# Antibody Fv variants against a bacterial ACT domain protein

Target, a bacterial amino acid-binding ACT domain-containing protein: MKNLAIKLDNKPGALAEMGEVLGNAGVSLEGGGVFVHNNIGVANFLVEDAEKGKKALESYGVEVFAVNEVLIQKLNQEVPGQLGKICRLMEKNNINIITQYSDHDNQLILVVDDYEKGKIVSENWSRGIY

Starting Fv, heavy chain (HC) and light chain (LC) variable domains: VH: QVQLVQSGAEVKKPGASVKVSCKASGYTSLIFTINWVRQAPRQGLEWMGMIGFLQGTTRYAQKFKDRVTMTRDTSTSTVYMELSSLRSEDTAVYYCARMDFGGMPYPLEYWGQGTLVTVSS VL: DIVMTQTPLSLSVTPGQPASISCRSSESAQDEDGINWLYWYLHKPGQPPQLLIYLASNRDSGVPDRFSGSGSGTDFTLKISRVEAEDVGVYYCMQLEVYLLTFGGGTKVEIK

Modelled complex:
Amino acid sequence: MKNLAIKLDNKPGALAEMGEVLGNAGVSLEGGGVFVHNNIGVANFLVEDAEKGKKALESYGVEVFAVNEVLIQKLNQEVPGQLGKICRLMEKNNINIITQYSDHDNQLILVVDDYEKGKIVSENWSRGIY
Amino acid sequence: QVQLVQSGAEVKKPGASVKVSCKASGYTSLIFTINWVRQAPRQGLEWMGMIGFLQGTTRYAQKFKDRVTMTRDTSTSTVYMELSSLRSEDTAVYYCARMDFGGMPYPLEYWGQGTLVTVSS
Amino acid sequence: DIVMTQTPLSLSVTPGQPASISCRSSESAQDEDGINWLYWYLHKPGQPPQLLIYLASNRDSGVPDRFSGSGSGTDFTLKISRVEAEDVGVYYCMQLEVYLLTFGGGTKVEIK
Repeated sequence: MKNLAIKLDNKPGALAEMGEVLGNAGVSLEGGGVFVHNNIGVANFLVEDAEKGKKALESYGVEVFAVNEVLIQKLNQEVPGQLGKICRLMEKNNINIITQYSDHDNQLILVVDDYEKGKIVSENWSRGIY
Repeated sequence: QVQLVQSGAEVKKPGASVKVSCKASGYTSLIFTINWVRQAPRQGLEWMGMIGFLQGTTRYAQKFKDRVTMTRDTSTSTVYMELSSLRSEDTAVYYCARMDFGGMPYPLEYWGQGTLVTVSS
Repeated sequence: DIVMTQTPLSLSVTPGQPASISCRSSESAQDEDGINWLYWYLHKPGQPPQLLIYLASNRDSGVPDRFSGSGSGTDFTLKISRVEAEDVGVYYCMQLEVYLLTFGGGTKVEIK
């Protein structure tokens, strides 16, 4: 599982076309979202075969900003403040969170600037060691 | 059965424009690009750019970006390539070629018959 | 800009003899998965170009097994094990990088 960061035109059909190109390439979207900022669609999606997705999009003429490693962990949905807690742990380890969303299994997905440190924090979180 | 049928030969004067059409048929998916490739006399194949059929996304080769415009009409299944400010070195056979996005490997598998454009005074 | 250099520029071959065509790219055609985005086309007079080889080494449907492609990265080769009269034409390598298609200069194959 990796994150695809994709540039979309801010116009009708842009997201649909992106989804069709990825679907035709056999790349399933497992979570993510699209946000418009300064008239540019910034899409971030969780996928299994990110390099295949990138090749399909780029060959079609869709710009890919990055392929990113992801941290995957679960938050206790019955306890308020869990997002704030894990984000504070990242800050205490000098880890900047670049992208955050959820997948289809209610897992928290993070893209961070320091994946190796973030991976340790994520693993400790999942074991309750924090 | 995928077919690409191009418009007929054209004779143009320097400084004019030419618009070549490419009608696509026999496709089952709208997720494809039409690529334009030309060959001048005694020269090799030269990629000019491409257009996505569904959204009209265009990408042009750097050499042509200031003179080429590609458009499409989904209602007639037709793609157009317009080259402006014609010069004698633009005399060439112009091909449209389809790249399908039904999965790898993304070759130019289907080609039109070619359109001869002659630029002469 | 990518530059694709083919050698030789022309090749005159006795029927039944082998031919070998080299293609060198200024930028690697190999992606991070080890896939080489390199294609071979044959352009016969009066016909549009015809796909022969995709992804460096895979023959397109209906292409005779006397055609084979090899190589990786920046250096690629097309071989014809036994040249036949129908093989006459100009052979082009092509690289796909992002959306850019770059053709080599071509190699003319003739029968002597």

The site is mostly helical. The HC meets target Glu17, Glu20, Val21 and Asn24 on one helical stretch and Ala56, Ser59 and Tyr60 on another, along with loop residues Gly13 and Gly61. The LC faces target Asp49, Glu51, Lys55 and Glu58. Numbering runs sequentially along each chain and follows no antibody scheme. Every structure and binding effect described here is computed rather than measured.

1. HC G102N, in CDR-H3, leaves predicted binding about the same. Like the glycine, the asparagine only grazes target Asn24. Elsewhere, HC Thr57 takes over from the HC Gln55 backbone in hydrogen bonding to target Glu17, LC Glu97 gains a salt bridge to target Lys55, and LC Val98 loses its packing on target Glu58. These shifts bring no net benefit, and the parent sequence remains the starting Fv.

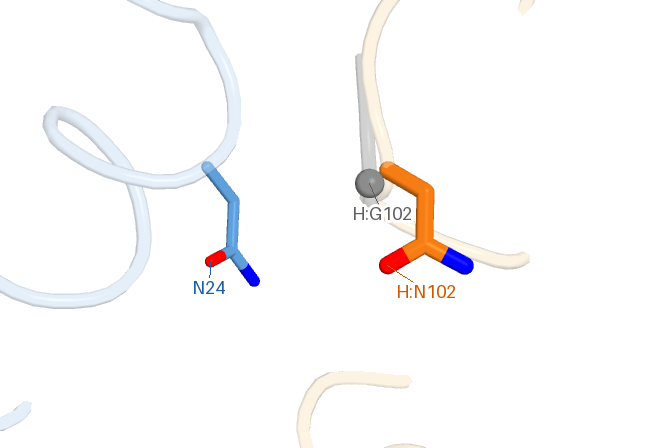
HC G102N beside target Asn24, with the old residue in gray, the new side chain in orange and the target in blue. Throughout, dashed lines are the polar contacts of just the one model drawn; a bond that most other predictions lack is treated as absent in the text.

2. HC T33V, in CDR-H1, is predicted to diminish binding sharply. Threonine packs against target Tyr60, whereas the mutant cannot be placed reliably on the target. Valine is nearly the same size but has a methyl in place of the hydroxyl, which suggests that the polar group matters, although no hydrogen bond from it to the target is seen. Threonine stays.

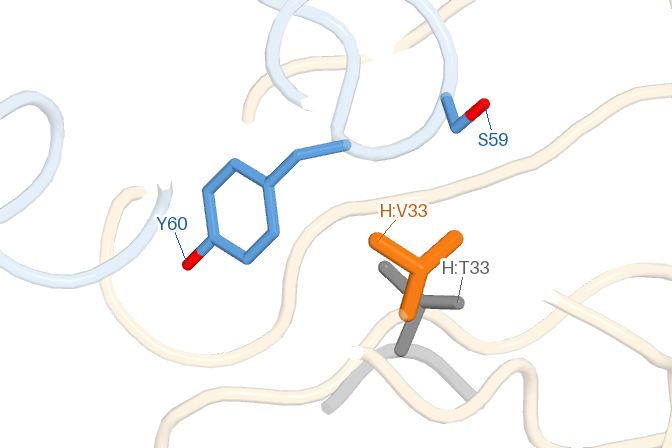
HC T33V with target Ser59 and Tyr60.

3. With HC I31T, also in CDR-H1, the modelled interaction gets much weaker. Isoleucine lies against target Glu20, Val21 and Tyr60, and the mutant has no dependable binding orientation. A smaller, more polar side chain probably covers the valine and the aromatic ring poorly. The swap is dropped.

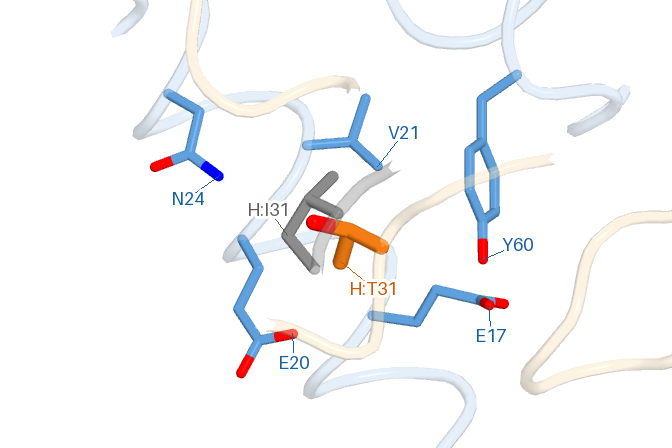
HC I31T among target Glu17, Glu20, Val21, Asn24 and Tyr60.

4. For HC G52E, in CDR-H2, the predicted effect is strongly negative. Glycine makes only glancing contact with target Tyr60, and the glutamate complex is too uncertain to assign contacts. A long, charged side chain may be hard to accommodate beside the ring, especially on an already acidic surface. The parent sequence is unchanged.

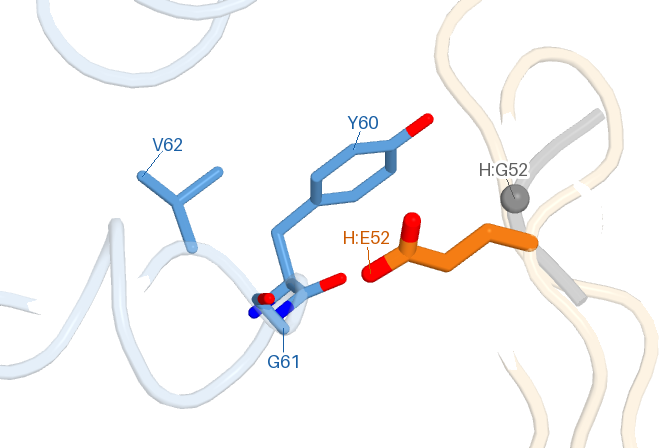
HC G52E near target Tyr60, Gly61 and Val62.

5. HC G52T, at the same position, is predicted to boost binding greatly. Threonine packs against target Tyr60, which glycine hardly reaches. LC Leu96 also gains contact with target Ser59 and LC Glu32 loses its like-charge approach to target Glu51, while the HC Gln55 backbone gives up its hydrogen bond to target Glu17. Together with the glutamate result, this suggests a space beside the tyrosine that suits a short, uncharged side chain. This mutant becomes the parent sequence.

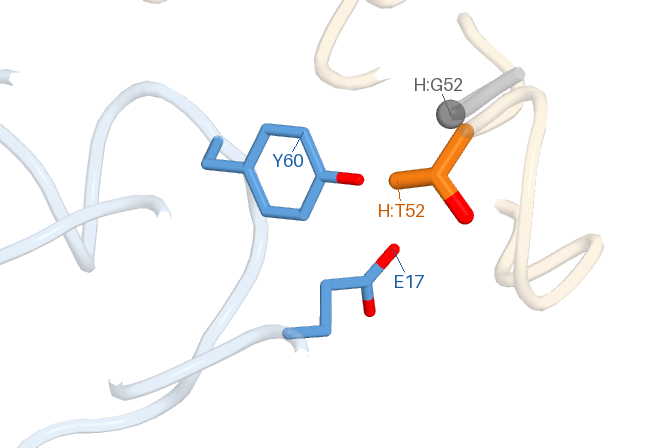
HC G52T with target Glu17 and Tyr60.

6. With HC Q55W, in CDR-H2, predicted binding is much weaker. Glutamine rests against target Lys11, Gly13 and Glu17; tryptophan keeps those contacts and adds target Pro12. The contacts alone do not explain the loss, though the bulky, rigid ring may fit awkwardly against this target loop. Glutamine is retained.

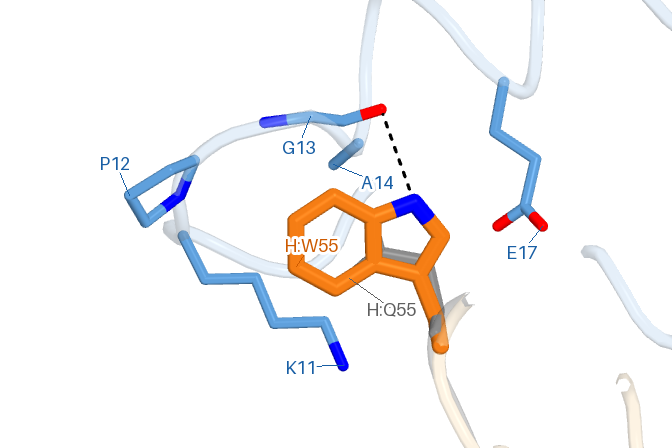
HC Q55W beside target Lys11, Pro12, Gly13, Ala14 and Glu17.

7. HC F101I, in CDR-H3, has a large negative predicted effect. Phenylalanine lies against target Ser59 and Tyr60 while its backbone hydrogen bonds to target Asn24. No trustworthy complex emerges with isoleucine. Hydrophobicity alone appears insufficient: the flat ring may provide reach and shape that a branched aliphatic side chain lacks. The swap is not kept.

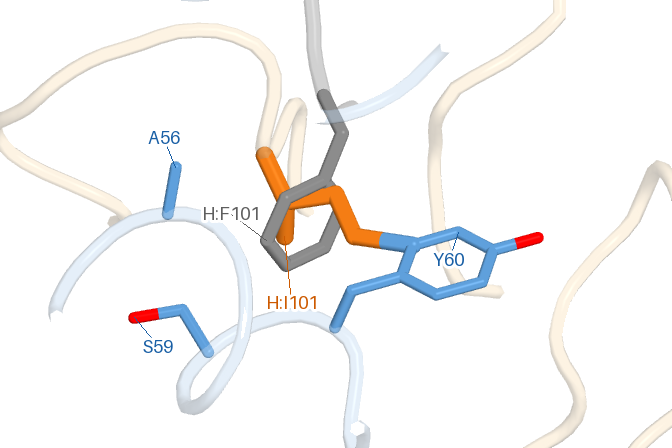
HC F101I with target Ala56, Ser59 and Tyr60.

8. LC V98G, in CDR-L3, makes the modelled interaction stronger. In the parent sequence, valine packs against target Glu58 and its backbone hydrogen bonds to target Ser59. Glycine only brushes target Lys55, Glu58 and Ser59, and LC Leu96 loses its packing on that serine. These thinner contacts do not account for the gain; one possibility is that glycine lets the loop adopt a less strained shape. The swap joins HC G52T in the parent sequence.

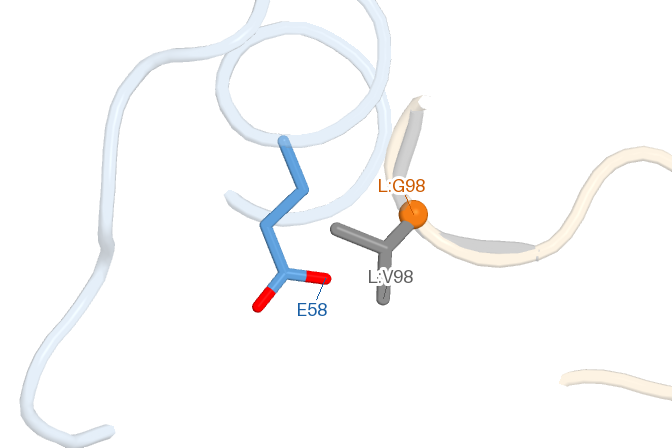
LC V98G next to target Glu58.

9. LC W37R, in CDR-L1, is predicted to diminish binding greatly. Tryptophan packs against target Lys55, whereas arginine hydrogen bonds to target Ser59. The lysine gains salt bridges with LC Asp31 and Asp33 and packs against the former, but loses both its packing and its backbone hydrogen bond with LC Leu96. The new charge pairs apparently cannot replace an arrangement that holds the lysine against an aromatic ring. Tryptophan stays.

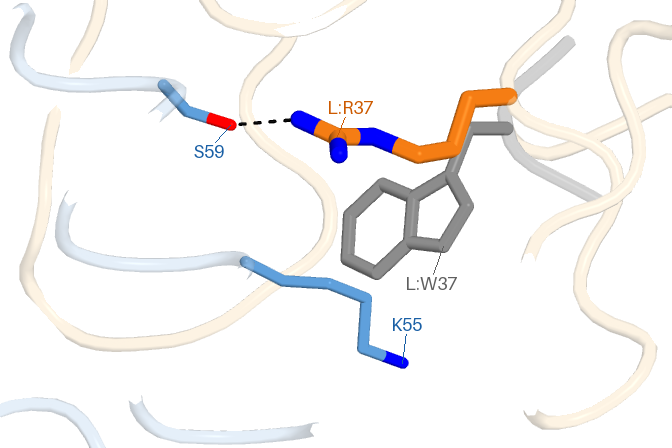
LC W37R with target Lys55 and Ser59.

10. For LC W37L, predicted binding is far weaker. The tryptophan ring that meets target Lys55 is gone, and the mutant's position on the target is uncertain. Since leucine is uncharged, the arginine result is unlikely to reflect charge alone, and both swaps point to a need for the broad ring. The parent sequence is unchanged.

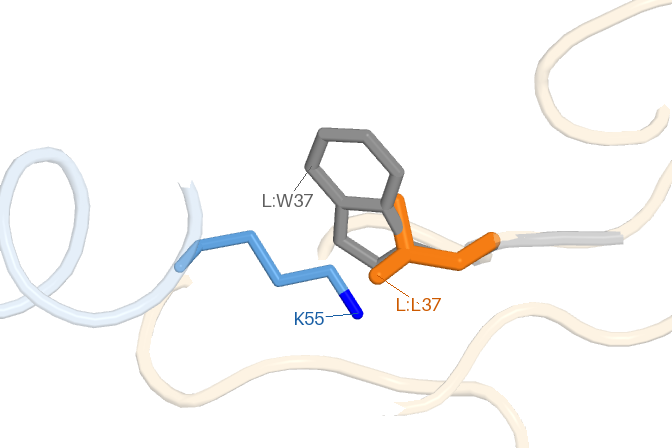
LC W37L laid onto the pose of the parent sequence, with target Lys55.

11. The predicted effect of HC P107M, in CDR-H3, is positive. Neither proline nor methionine keeps a consistent contact with the target. However, neighboring HC Tyr106, already against target Ala56, now also packs against target Lys55 and Ser59. The benefit is probably indirect, perhaps because removing proline's backbone constraint lets the tyrosine settle along the helix. The swap is carried forward in the parent sequence.

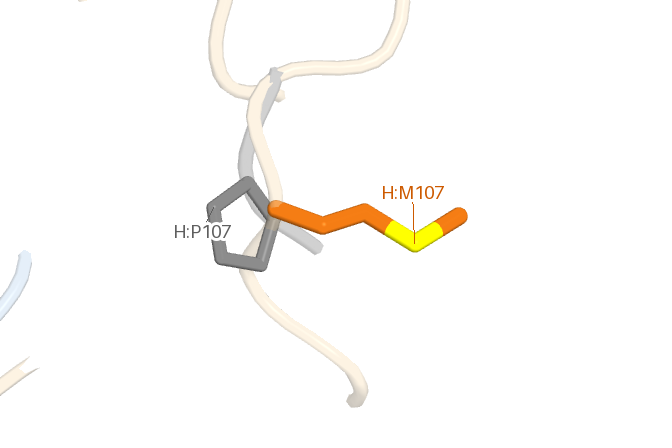
HC P107M, with no target residue close enough to be drawn.

12. HC Q55L makes little difference to predicted binding. In the current parent sequence, glutamine contacts target Lys11, Gly13 and Glu17 and makes a backbone hydrogen bond to the lysine. Leucine keeps the packing and extends it to target Ala14, but lacks the hydrogen bond. The glutamine amide seems dispensable, though leucine offers no advantage and is not adopted.

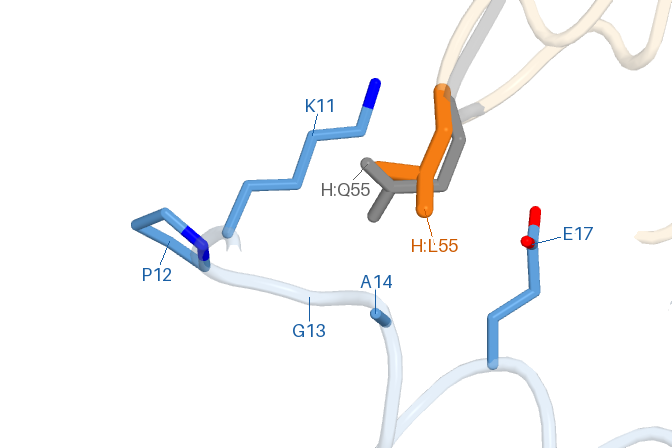
HC Q55L alongside target Lys11, Pro12, Gly13, Ala14 and Glu17.

13. With HC Q55G, the modelled interaction is essentially unchanged. The glutamine's packing disappears, but the glycine backbone keeps the hydrogen bond to target Lys11 and also bonds to target Glu17, against which HC Leu54 now packs. Backbone and neighboring contacts appear to compensate, so the trouble with tryptophan here is plausibly its bulk. The parent sequence keeps glutamine.

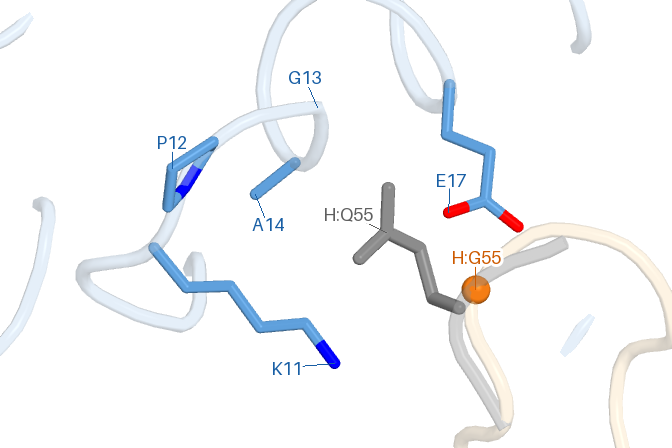
HC Q55G with target Lys11, Pro12, Gly13, Ala14 and Glu17.

14. HC Y106F, in CDR-H3, has a roughly neutral predicted effect. Phenylalanine preserves the tyrosine's contacts with target Ala56 and Ser59 but not with Lys55, while HC Met104 gains contact with target Ala25. The ring seems to do most of the work, with little need for the hydroxyl. Tyrosine is retained.

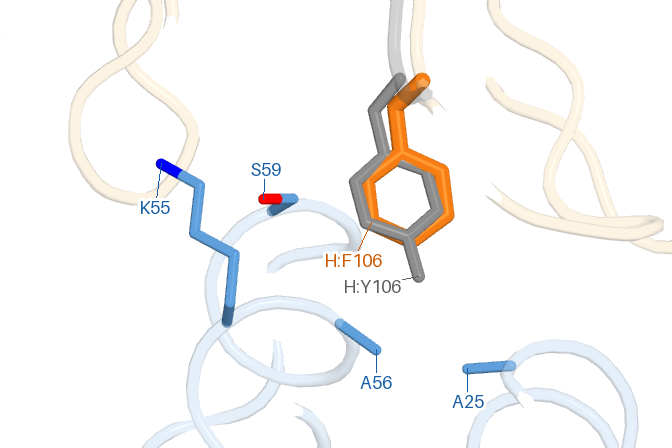
HC Y106F near target Ala25, Lys55, Ala56 and Ser59.

15. Predicted binding holds about steady with HC I31V. Isoleucine in the parent sequence and valine in the mutant both pack against target Glu20 and Tyr60. Set beside the similarly sized threonine, this suggests that nonpolar character matters more than length, although the threonine swap is made in an earlier background. Isoleucine stays.

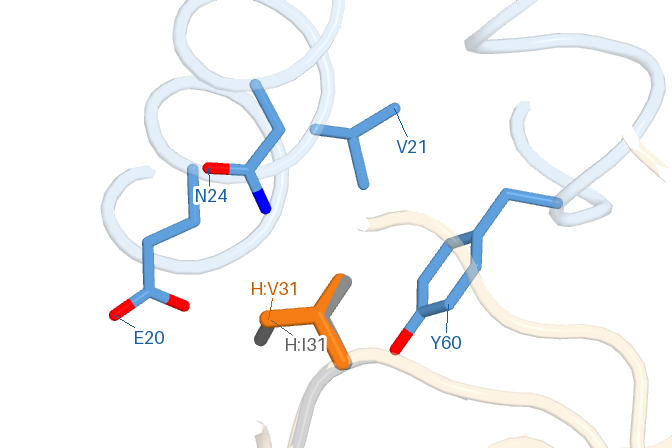
HC I31V among target Glu20, Val21, Asn24 and Tyr60.

The best design overall is mutant 11, which carries HC G52T, HC P107M and LC V98G. Its predicted binding is much stronger than that of the starting Fv, and its interface is modelled with confidence.

Final Fv: VH: QVQLVQSGAEVKKPGASVKVSCKASGYTSLIFTINWVRQAPRQGLEWMGMITFLQGTTRYAQKFKDRVTMTRDTSTSTVYMELSSLRSEDTAVYYCARMDFGGMPYMLEYWGQGTLVTVSS VL: DIVMTQTPLSLSVTPGQPASISCRSSESAQDEDGINWLYWYLHKPGQPPQLLIYLASNRDSGVPDRFSGSGSGTDFTLKISRVEAEDVGVYYCMQLEGYLLTFGGGTKVEIK

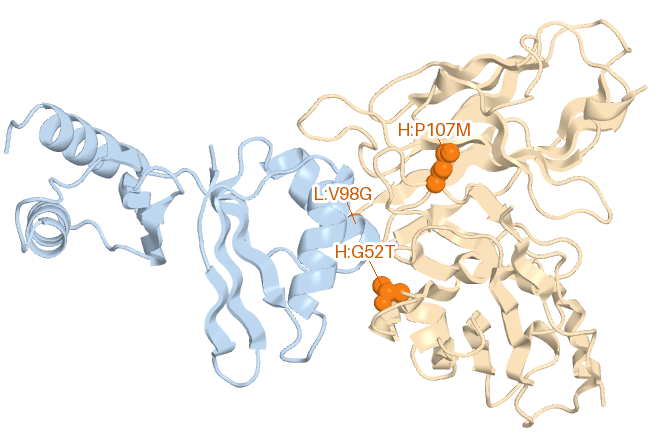
The whole final complex, with the target in pale blue, the Fv in pale orange and the side chains that differ from the start as orange spheres.

The predictions favor a binder that fits closely around target Tyr60. That means a nonpolar isoleucine or valine at HC 31, threonine at HC 33, a compact, uncharged threonine at HC 52 and the aromatic ring of HC Phe101. The other anchor appears to be target Lys55, held by LC Trp37 and Leu96, with tyrosine or phenylalanine at HC 106 covering the adjacent helix surface. Hydrogen bonds from HC Arg59 to the target Gly61 backbone, and between the backbones of LC Tyr99 and target Glu58, also belong to the interface, though no swap tests them.

Around this core, the predictions favor glycine at LC 98 and methionine at HC 107, probably for their effects on loop shape, and they accept glutamine, leucine or glycine at HC 55. They argue against tryptophan at HC 55, glutamate at HC 52, threonine at HC 31, valine at HC 33 and the loss of the ring at HC 101 or LC 37, even where new salt bridges appear in exchange.